# A nanobody against a Streptomyces Ig domain

How do you grip a patch of loops made largely of aromatic rings? Such a surface offers plenty of hydrocarbon to bury, but scattered through it are ring NH groups, amides and backbone atoms that need partners when water leaves. That is the problem posed by our target, an Ig domain-containing protein from an unclassified Streptomyces.

Here is the target sequence, which may be one domain of the protein: MFGDGTPPGGALSVANPGAQTCRFNQSCSIQVTASGGTAPLRLAASGLPFGLSIDPTTGRITGKPWQVGTLQVTATATDSTGASASTTFPLTVNWF

And here is the starting nanobody: EVQLVESGGGLVQAGGSLRLSCVASGITIRNNLMAWYRQPPGNERDWVATIYKGETRYADSVKGRFTVSRDNAKNTLYLQMNSLEPEDTATYYCWDNDHDIWGQGTLVTVSS

Structure prediction before any mutation:
Amino acid sequence: MFGDGTPPGGALSVANPGAQTCRFNQSCSIQVTASGGTAPLRLAASGLPFGLSIDPTTGRITGKPWQVGTLQVTATATDSTGASASTTFPLTVNWF
Amino acid sequence: EVQLVESGGGLVQAGGSLRLSCVASGITIRNNLMAWYRQPPGNERDWVATIYKGETRYADSVKGRFTVSRDNAKNTLYLQMNSLEPEDTATYYCWDNDHDIWGQGTLVTVSS
Repeated sequence: MFGDGTPPGGALSVANPGAQTCRFNQSCSIQVTASGGTAPLRLAASGLPFGLSIDPTTGRITGKPWQVGTLQVTATATDSTGASASTTFPLTVNWF
Repeated sequence: EVQLVESGGGLVQAGGSLRLSCVASGITIRNNLMAWYRQPPGNERDWVATIYKGETRYADSVKGRFTVSRDNAKNTLYLQMNSLEPEDTATYYCWDNDHDIWGQGTLVTVSS
């Protein structure tokens, strides 16, 4: 096992979680996974609806969304050397 | 050009009431998903209330005190705010989900 739990070597990448769905004002959880690069990795997201946020160490997006519709979310991983990788996926928030 | 303009904010004592208005132009809001948000000083914008067709939903902090409604003839969204508390102090924004547009905001200050 490597010291910080991330795989050594390889190019930094962010797995695309595919299209995601949540319901308005109900709990929502989406895992964003990064691999490669030089640990530690830090994750950020842009384009999230109001009410959702990402944990930069786990990559877990959680919360209750307060917008309806399809948003384009870009998740970005940054490693300790400053390298970065991104992926973009659609997140649809339904009223019901 | 699509525009939302809020009005009706001001200074009010705790326990008082205000009615906010949001007048839409360039679009008809009749069946749109529309919402009120508020931004307390030094904080992020929080959801307050949403109306979609005939359904309404409210944040827990305002349930029973605030009522969202719309007047289709006036193309206007309203927020009736009763039993105001100092914690309701914020800039209140109107939002049209269908067009993803915001108004400029109207400041509500609730004094104790």

Numbering runs sequentially along each chain, with no antibody scheme. Every structure here is computed, and every effect comes from comparing predicted interfaces, not from measurement.

The site comprises target Phe24, Asn25, Phe50, Trp66, Gln67, Val68, Trp95 and Phe96. Both chains have a Trp95, so I will say whose I mean. Edits are always in the binder, and each mutant is compared with its parent, the best design so far.

## Thr50 to Ser, Arg57 to Ile

If we make these two CDR2 edits, the binder is predicted to bind less strongly. In the parent, both residues lie against target Phe24 and Trp95, and Arg57 hydrogen-bonds to that tryptophan's backbone. Serine lacks threonine's methyl, and isoleucine's side chain cannot form the bond. Either could matter, but the mutant has no reliable pose to inspect.

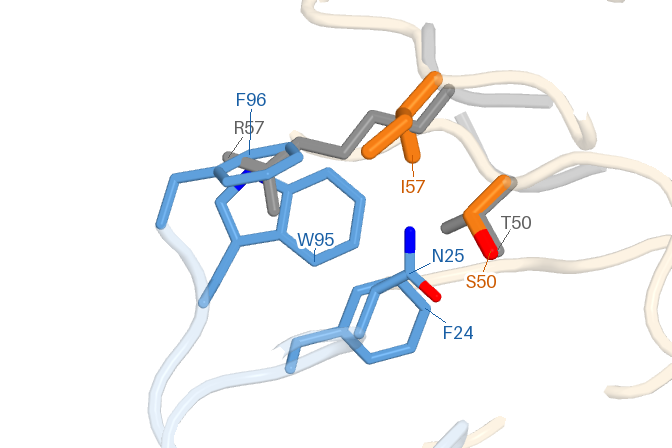
Arg57 to Ile and Thr50 to Ser near target Phe24 and Trp95, with old side chains gray, new ones orange and target residues blue. These views use one predicted model apiece and draw its polar contacts as dashes; a bond that most other predictions lack is treated as absent in the text.

## Thr50 to Val, Asn97 to Tyr

The predicted verdict on this pair is a large setback. Valine keeps threonine's shape but loses its hydroxyl. In CDR3, tyrosine replaces a small amide that touches target Val68 and bonds to its backbone. The complex cannot be modelled with confidence, and we cannot divide the blame.

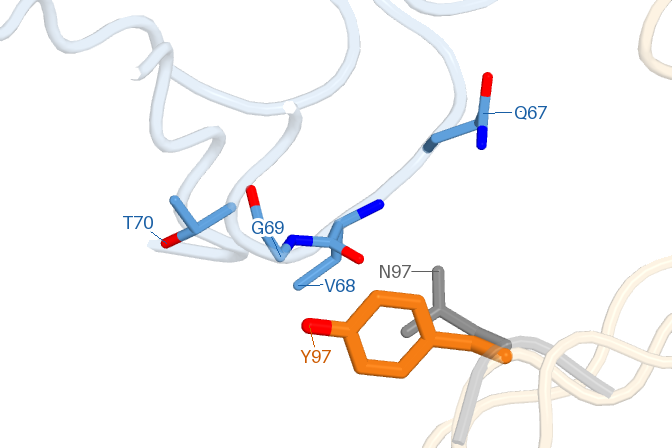
Asn97 to Tyr, overlaid on the parent's pose, near target Gln67 and Val68.

## Leu33 to Met, Arg57 to Trp

Bearing these substitutions, the binder is expected to bind far less strongly. Leu33, in CDR1, rests on target Val68 and Trp95, and methionine is a more flexible replacement. Tryptophan puts a rigid double ring where arginine has a slender chain. Crowding is plausible, though the placement is too uncertain to tell.

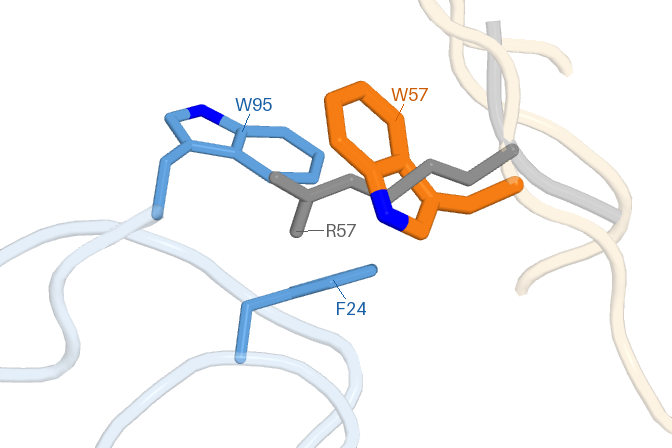
Arg57 to Trp beside target Phe24 and Trp95.

## Glu55 to Leu, Arg57 to Phe

Predicted affinity for this mutant falls sharply. Both original CDR2 side chains hydrogen-bond to target Trp95, and neither replacement can. No dependable pose emerges, which suggests that extra hydrocarbon is a poor trade for those polar groups.

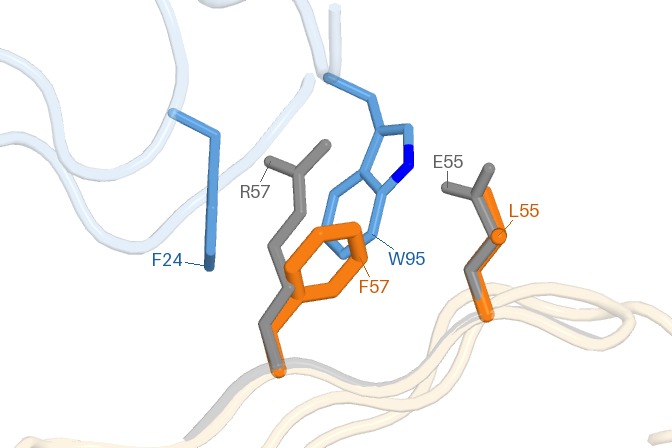
Arg57 to Phe and Glu55 to Leu, overlaid on the parent's pose, by target Phe24 and Trp95.

## Leu33 to Glu

This mutant is predicted to bind more avidly than the parent. Glu33 gives up leucine's contact with target Trp95, keeps Val68, reaches Gln67 and hydrogen-bonds to the Val68 backbone. Binder Tyr52 now touches Val68 too. A carboxylate can accept a bond from a backbone NH, which may explain why it suits this loop. We carry Glu33 forward.

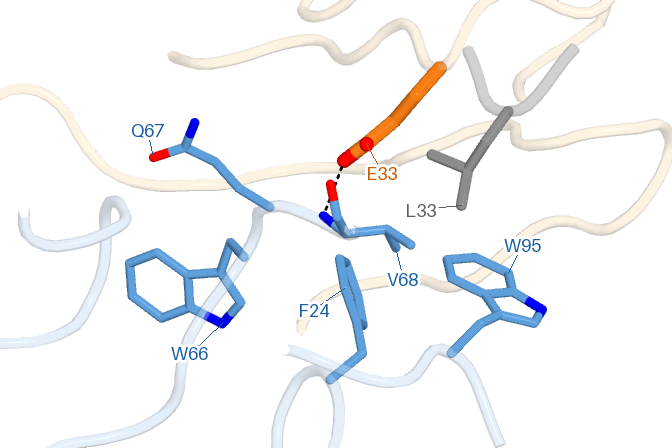
Leu33 to Glu among target Gln67, Val68 and Trp95.

## Thr50 to Gly

This one we drop, since its modelled binding is far worse. Glycine removes the whole side chain that meets target Phe24 and Trp95, and no convincing pose remains. With only one edit, the loss belongs to position 50, perhaps through a cavity or a looser backbone.

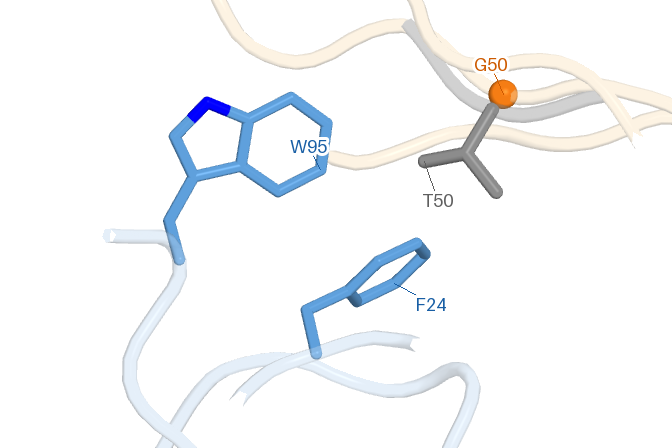
Thr50 to Gly, overlaid on the parent's pose, facing target Phe24 and Trp95.

## Thr50 to Arg, Tyr58 to Arg

If we put arginine at both positions, predicted binding becomes much weaker. Tyr58 only grazes target Asn25, whereas Thr50 sits against two rings, where a long, charged chain may not fit. That is inference, as the edits come together and the pose is unreliable.

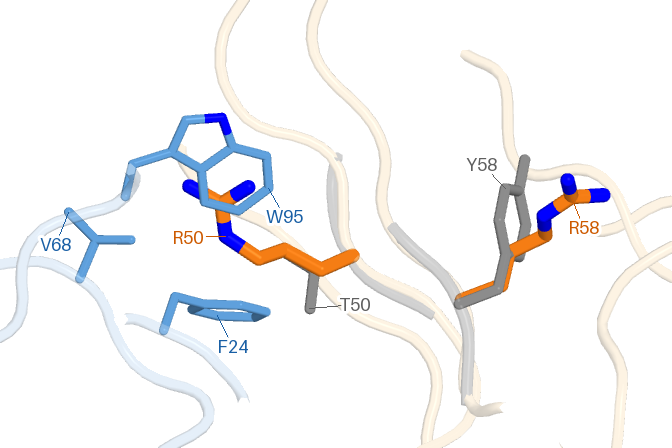
Thr50 to Arg and Tyr58 to Arg, overlaid on the parent's pose, with target Phe24, Val68 and Trp95.

## Arg57 to Leu

In summary, this edit is a predicted setback. Leucine still touches target Phe24 and Trp95, but the bond to the tryptophan's backbone is gone. Hydrophobic contact alone apparently does not replace what arginine offers.

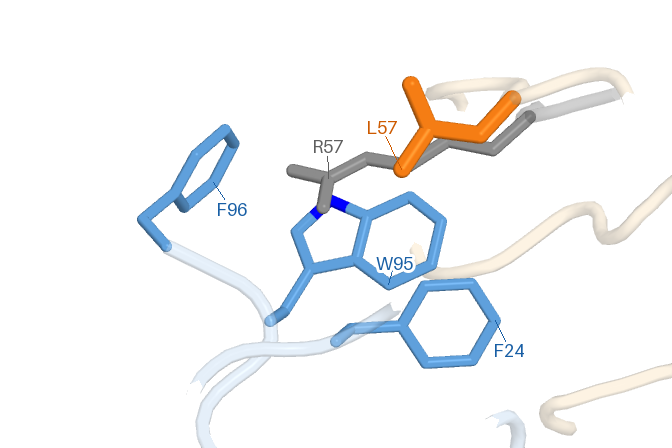
Arg57 to Leu against target Phe24 and Trp95.

## Arg57 to Tyr

With tyrosine here, the binder is computed to bind far less strongly. Arginine's contacts with target Phe24 and Trp95 give way to no trustworthy pose at all. This time an aromatic residue at 57 is tested alone, and it seems ill suited to the space beside the target's rings.

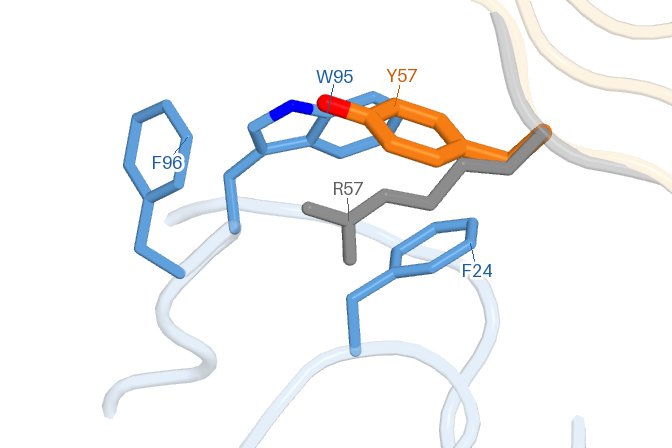
Arg57 to Tyr, overlaid on the parent's pose, near target Phe24, Trp95 and Phe96.

## Glu55 to Asp, Arg57 to Ser

Predicted affinity for this mutant goes up. Asp55 keeps the hydrogen bond and contact with target Trp95, while losing a contact with Phe96 that Glu55 makes in the parent. Ser57 still touches target Phe24 and Trp95, without the backbone bond, so that bond is dispensable here.

Fewer contacts hardly explain a gain. The shorter carboxylate might hold its position more easily, but neither edit is isolated. Both enter the new parent.

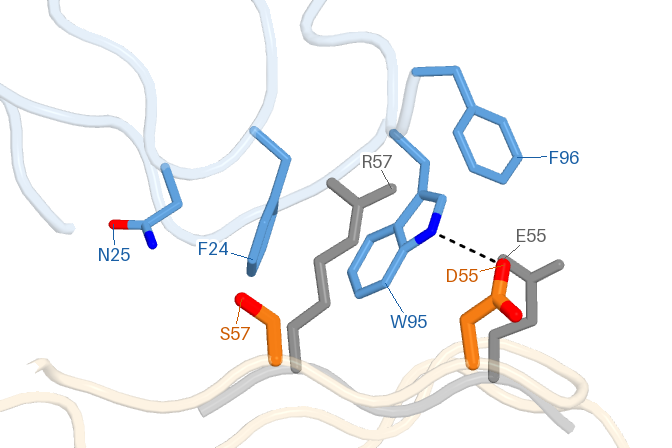
Arg57 to Ser and Glu55 to Asp around target Phe24, Trp95 and Phe96.

## Tyr52 to Trp, Ser57 to Lys

This mutant is expected to bind about as well as the parent. Trp52 retains target Val68 and Trp95 and adds Phe96, while Lys57 keeps serine's contacts and restores the bond to the target Trp95 backbone. However, binder Asn97 loses its bond to the Val68 backbone. Gains and losses may cancel, and the parent stays.

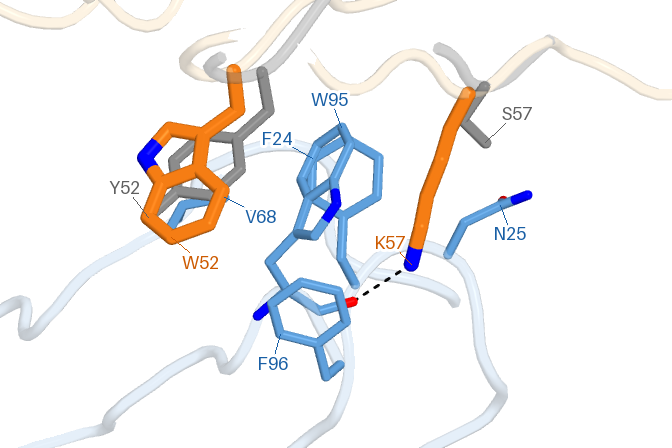
Ser57 to Lys and Tyr52 to Trp with target Phe24, Val68, Trp95 and Phe96.

## Asp100 to Lys

We discard this mutant, which is predicted to bind far worse. Asp100, in CDR3, has no consistent contact with the target, yet reversing its charge leaves no credible pose. The contacts offer no explanation.

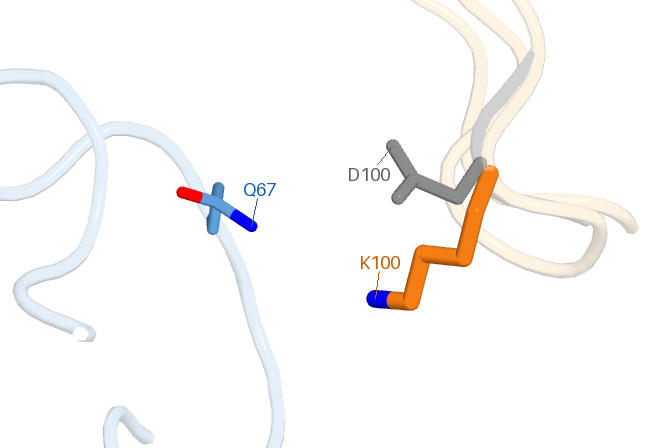
Asp100 to Lys, overlaid on the parent's pose, near target Gln67.

## Tyr52 to Trp, Asp55 to Leu

If we combine these edits, the binder is expected to bind much less strongly, and its placement becomes uncertain. Position 52 grows beside target Val68 and Trp95, while 55 loses the carboxylate that bonds to that tryptophan. Trp52 is tolerated alongside Lys57, so suspicion leans toward Leu55, without proof.

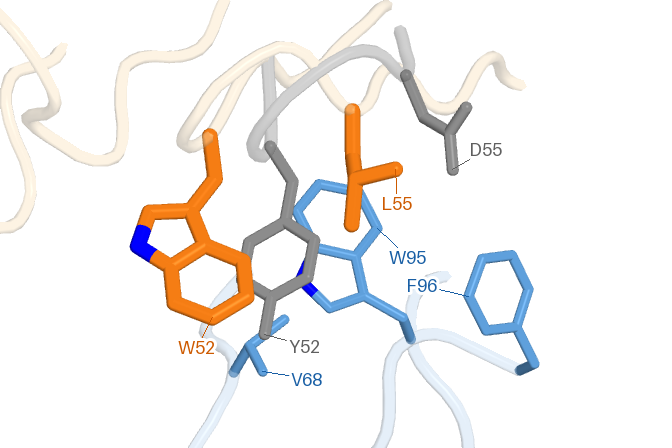
Tyr52 to Trp and Asp55 to Leu by target Val68, Trp95 and Phe96.

## Thr50 to Asn, Asp55 to His

The computed result for this pair is a major setback. Asn50 still meets target Phe24 and Trp95. His55 touches target Trp95 and Phe96 but loses aspartate's hydrogen bond. That loss, or an amide pressed against aromatic rings, could be responsible.

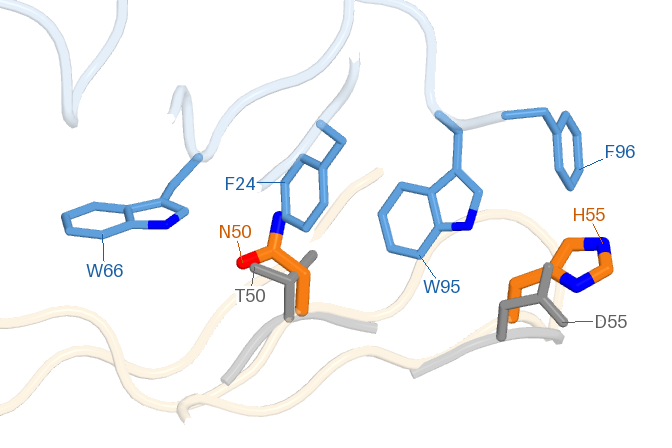
Thr50 to Asn and Asp55 to His among target Phe24, Trp95 and Phe96.

## Ser57 to Arg, Asp100 to Lys

Carrying both substitutions, the binder is predicted to bind more strongly. Arg57 keeps serine's contacts and regains the bond to the target Trp95 backbone, while Lys100 just brushes target Gln67. Elsewhere, binder Tyr37 gains contact with target Trp66, and binder Asn97 picks up Gln67 as binder Trp95 lets go of it.

Remember that Lys100 alone fares very badly in this same parent. Arginine may anchor the pose enough to accommodate it, but the return to arginine is never tested alone. We keep both edits.

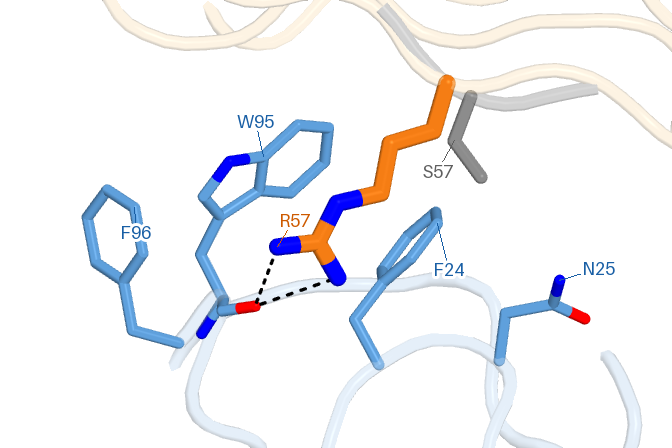
Ser57 to Arg beside target Phe24 and Trp95.

## Tyr52 to Phe, Asp55 to Arg

Predicted affinity for this mutant goes down. Phe52 preserves the contacts with target Val68 and Trp95 despite lacking the hydroxyl. Arg55 touches target Trp95 but makes no hydrogen bond to it. Losing the acceptor is a plausible cause, though the hydroxyl may count too.

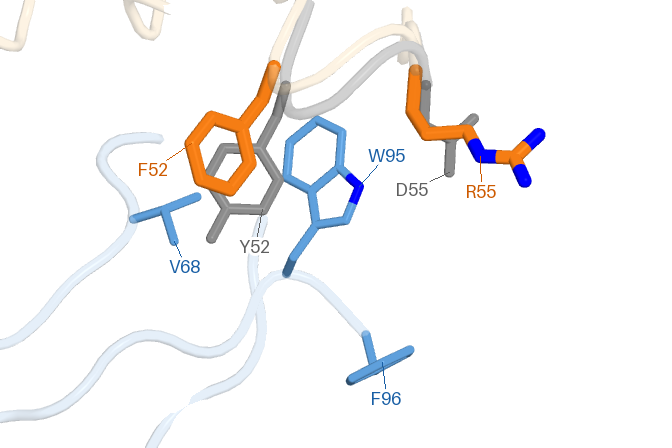
Tyr52 to Phe and Asp55 to Arg near target Val68, Trp95 and Phe96.

## What this target wants

The best design overall carries three changes from the start: Leu33 to Glu, Glu55 to Asp and Asp100 to Lys. Its modelled interface is confident, and its predicted binding is far better than the starting nanobody's.

Here is its sequence: EVQLVESGGGLVQAGGSLRLSCVASGITIRNNEMAWYRQPPGNERDWVATIYKGDTRYADSVKGRFTVSRDNAKNTLYLQMNSLEPEDTATYYCWDNDHKIWGQGTLVTVSS

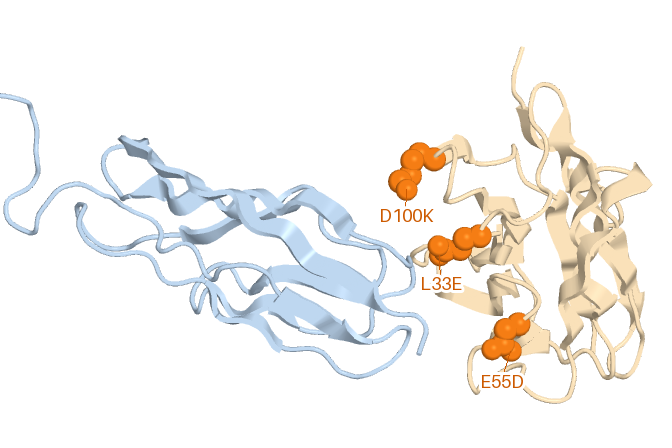
The final complex, with the target pale blue, the binder pale orange and side chains that differ from the start as orange spheres.

The predictions favor aromatic packing supported by well-placed polar groups. In the binder, Trp47 covers target Phe24, Asn25 and Trp66, while Tyr37, Trp95 and Trp102 gather on target Phe50. None of these four is edited, so their importance is inferred from contacts.

Around target Trp95, the models prefer threonine at binder position 50, a carboxylate at 55 and a polar side chain at 57. That is arginine in the best design, although serine and lysine work in particular combinations. Position 52 stays aromatic throughout, with tyrosine retained. Along target Gln67 and Val68, glutamate at 33 and asparagine at 97 supply backbone hydrogen bonds, and Glu33 is the only gain traced to a single edit.

The predictions argue against aromatic or purely aliphatic side chains at 57, against replacing Thr50 and against giving up the acid at 55, though much of that evidence comes from paired edits. They support Lys100 only in company with Arg57. Above all, they discourage answering this target's rings by trading the binder's polar contacts for more hydrocarbon.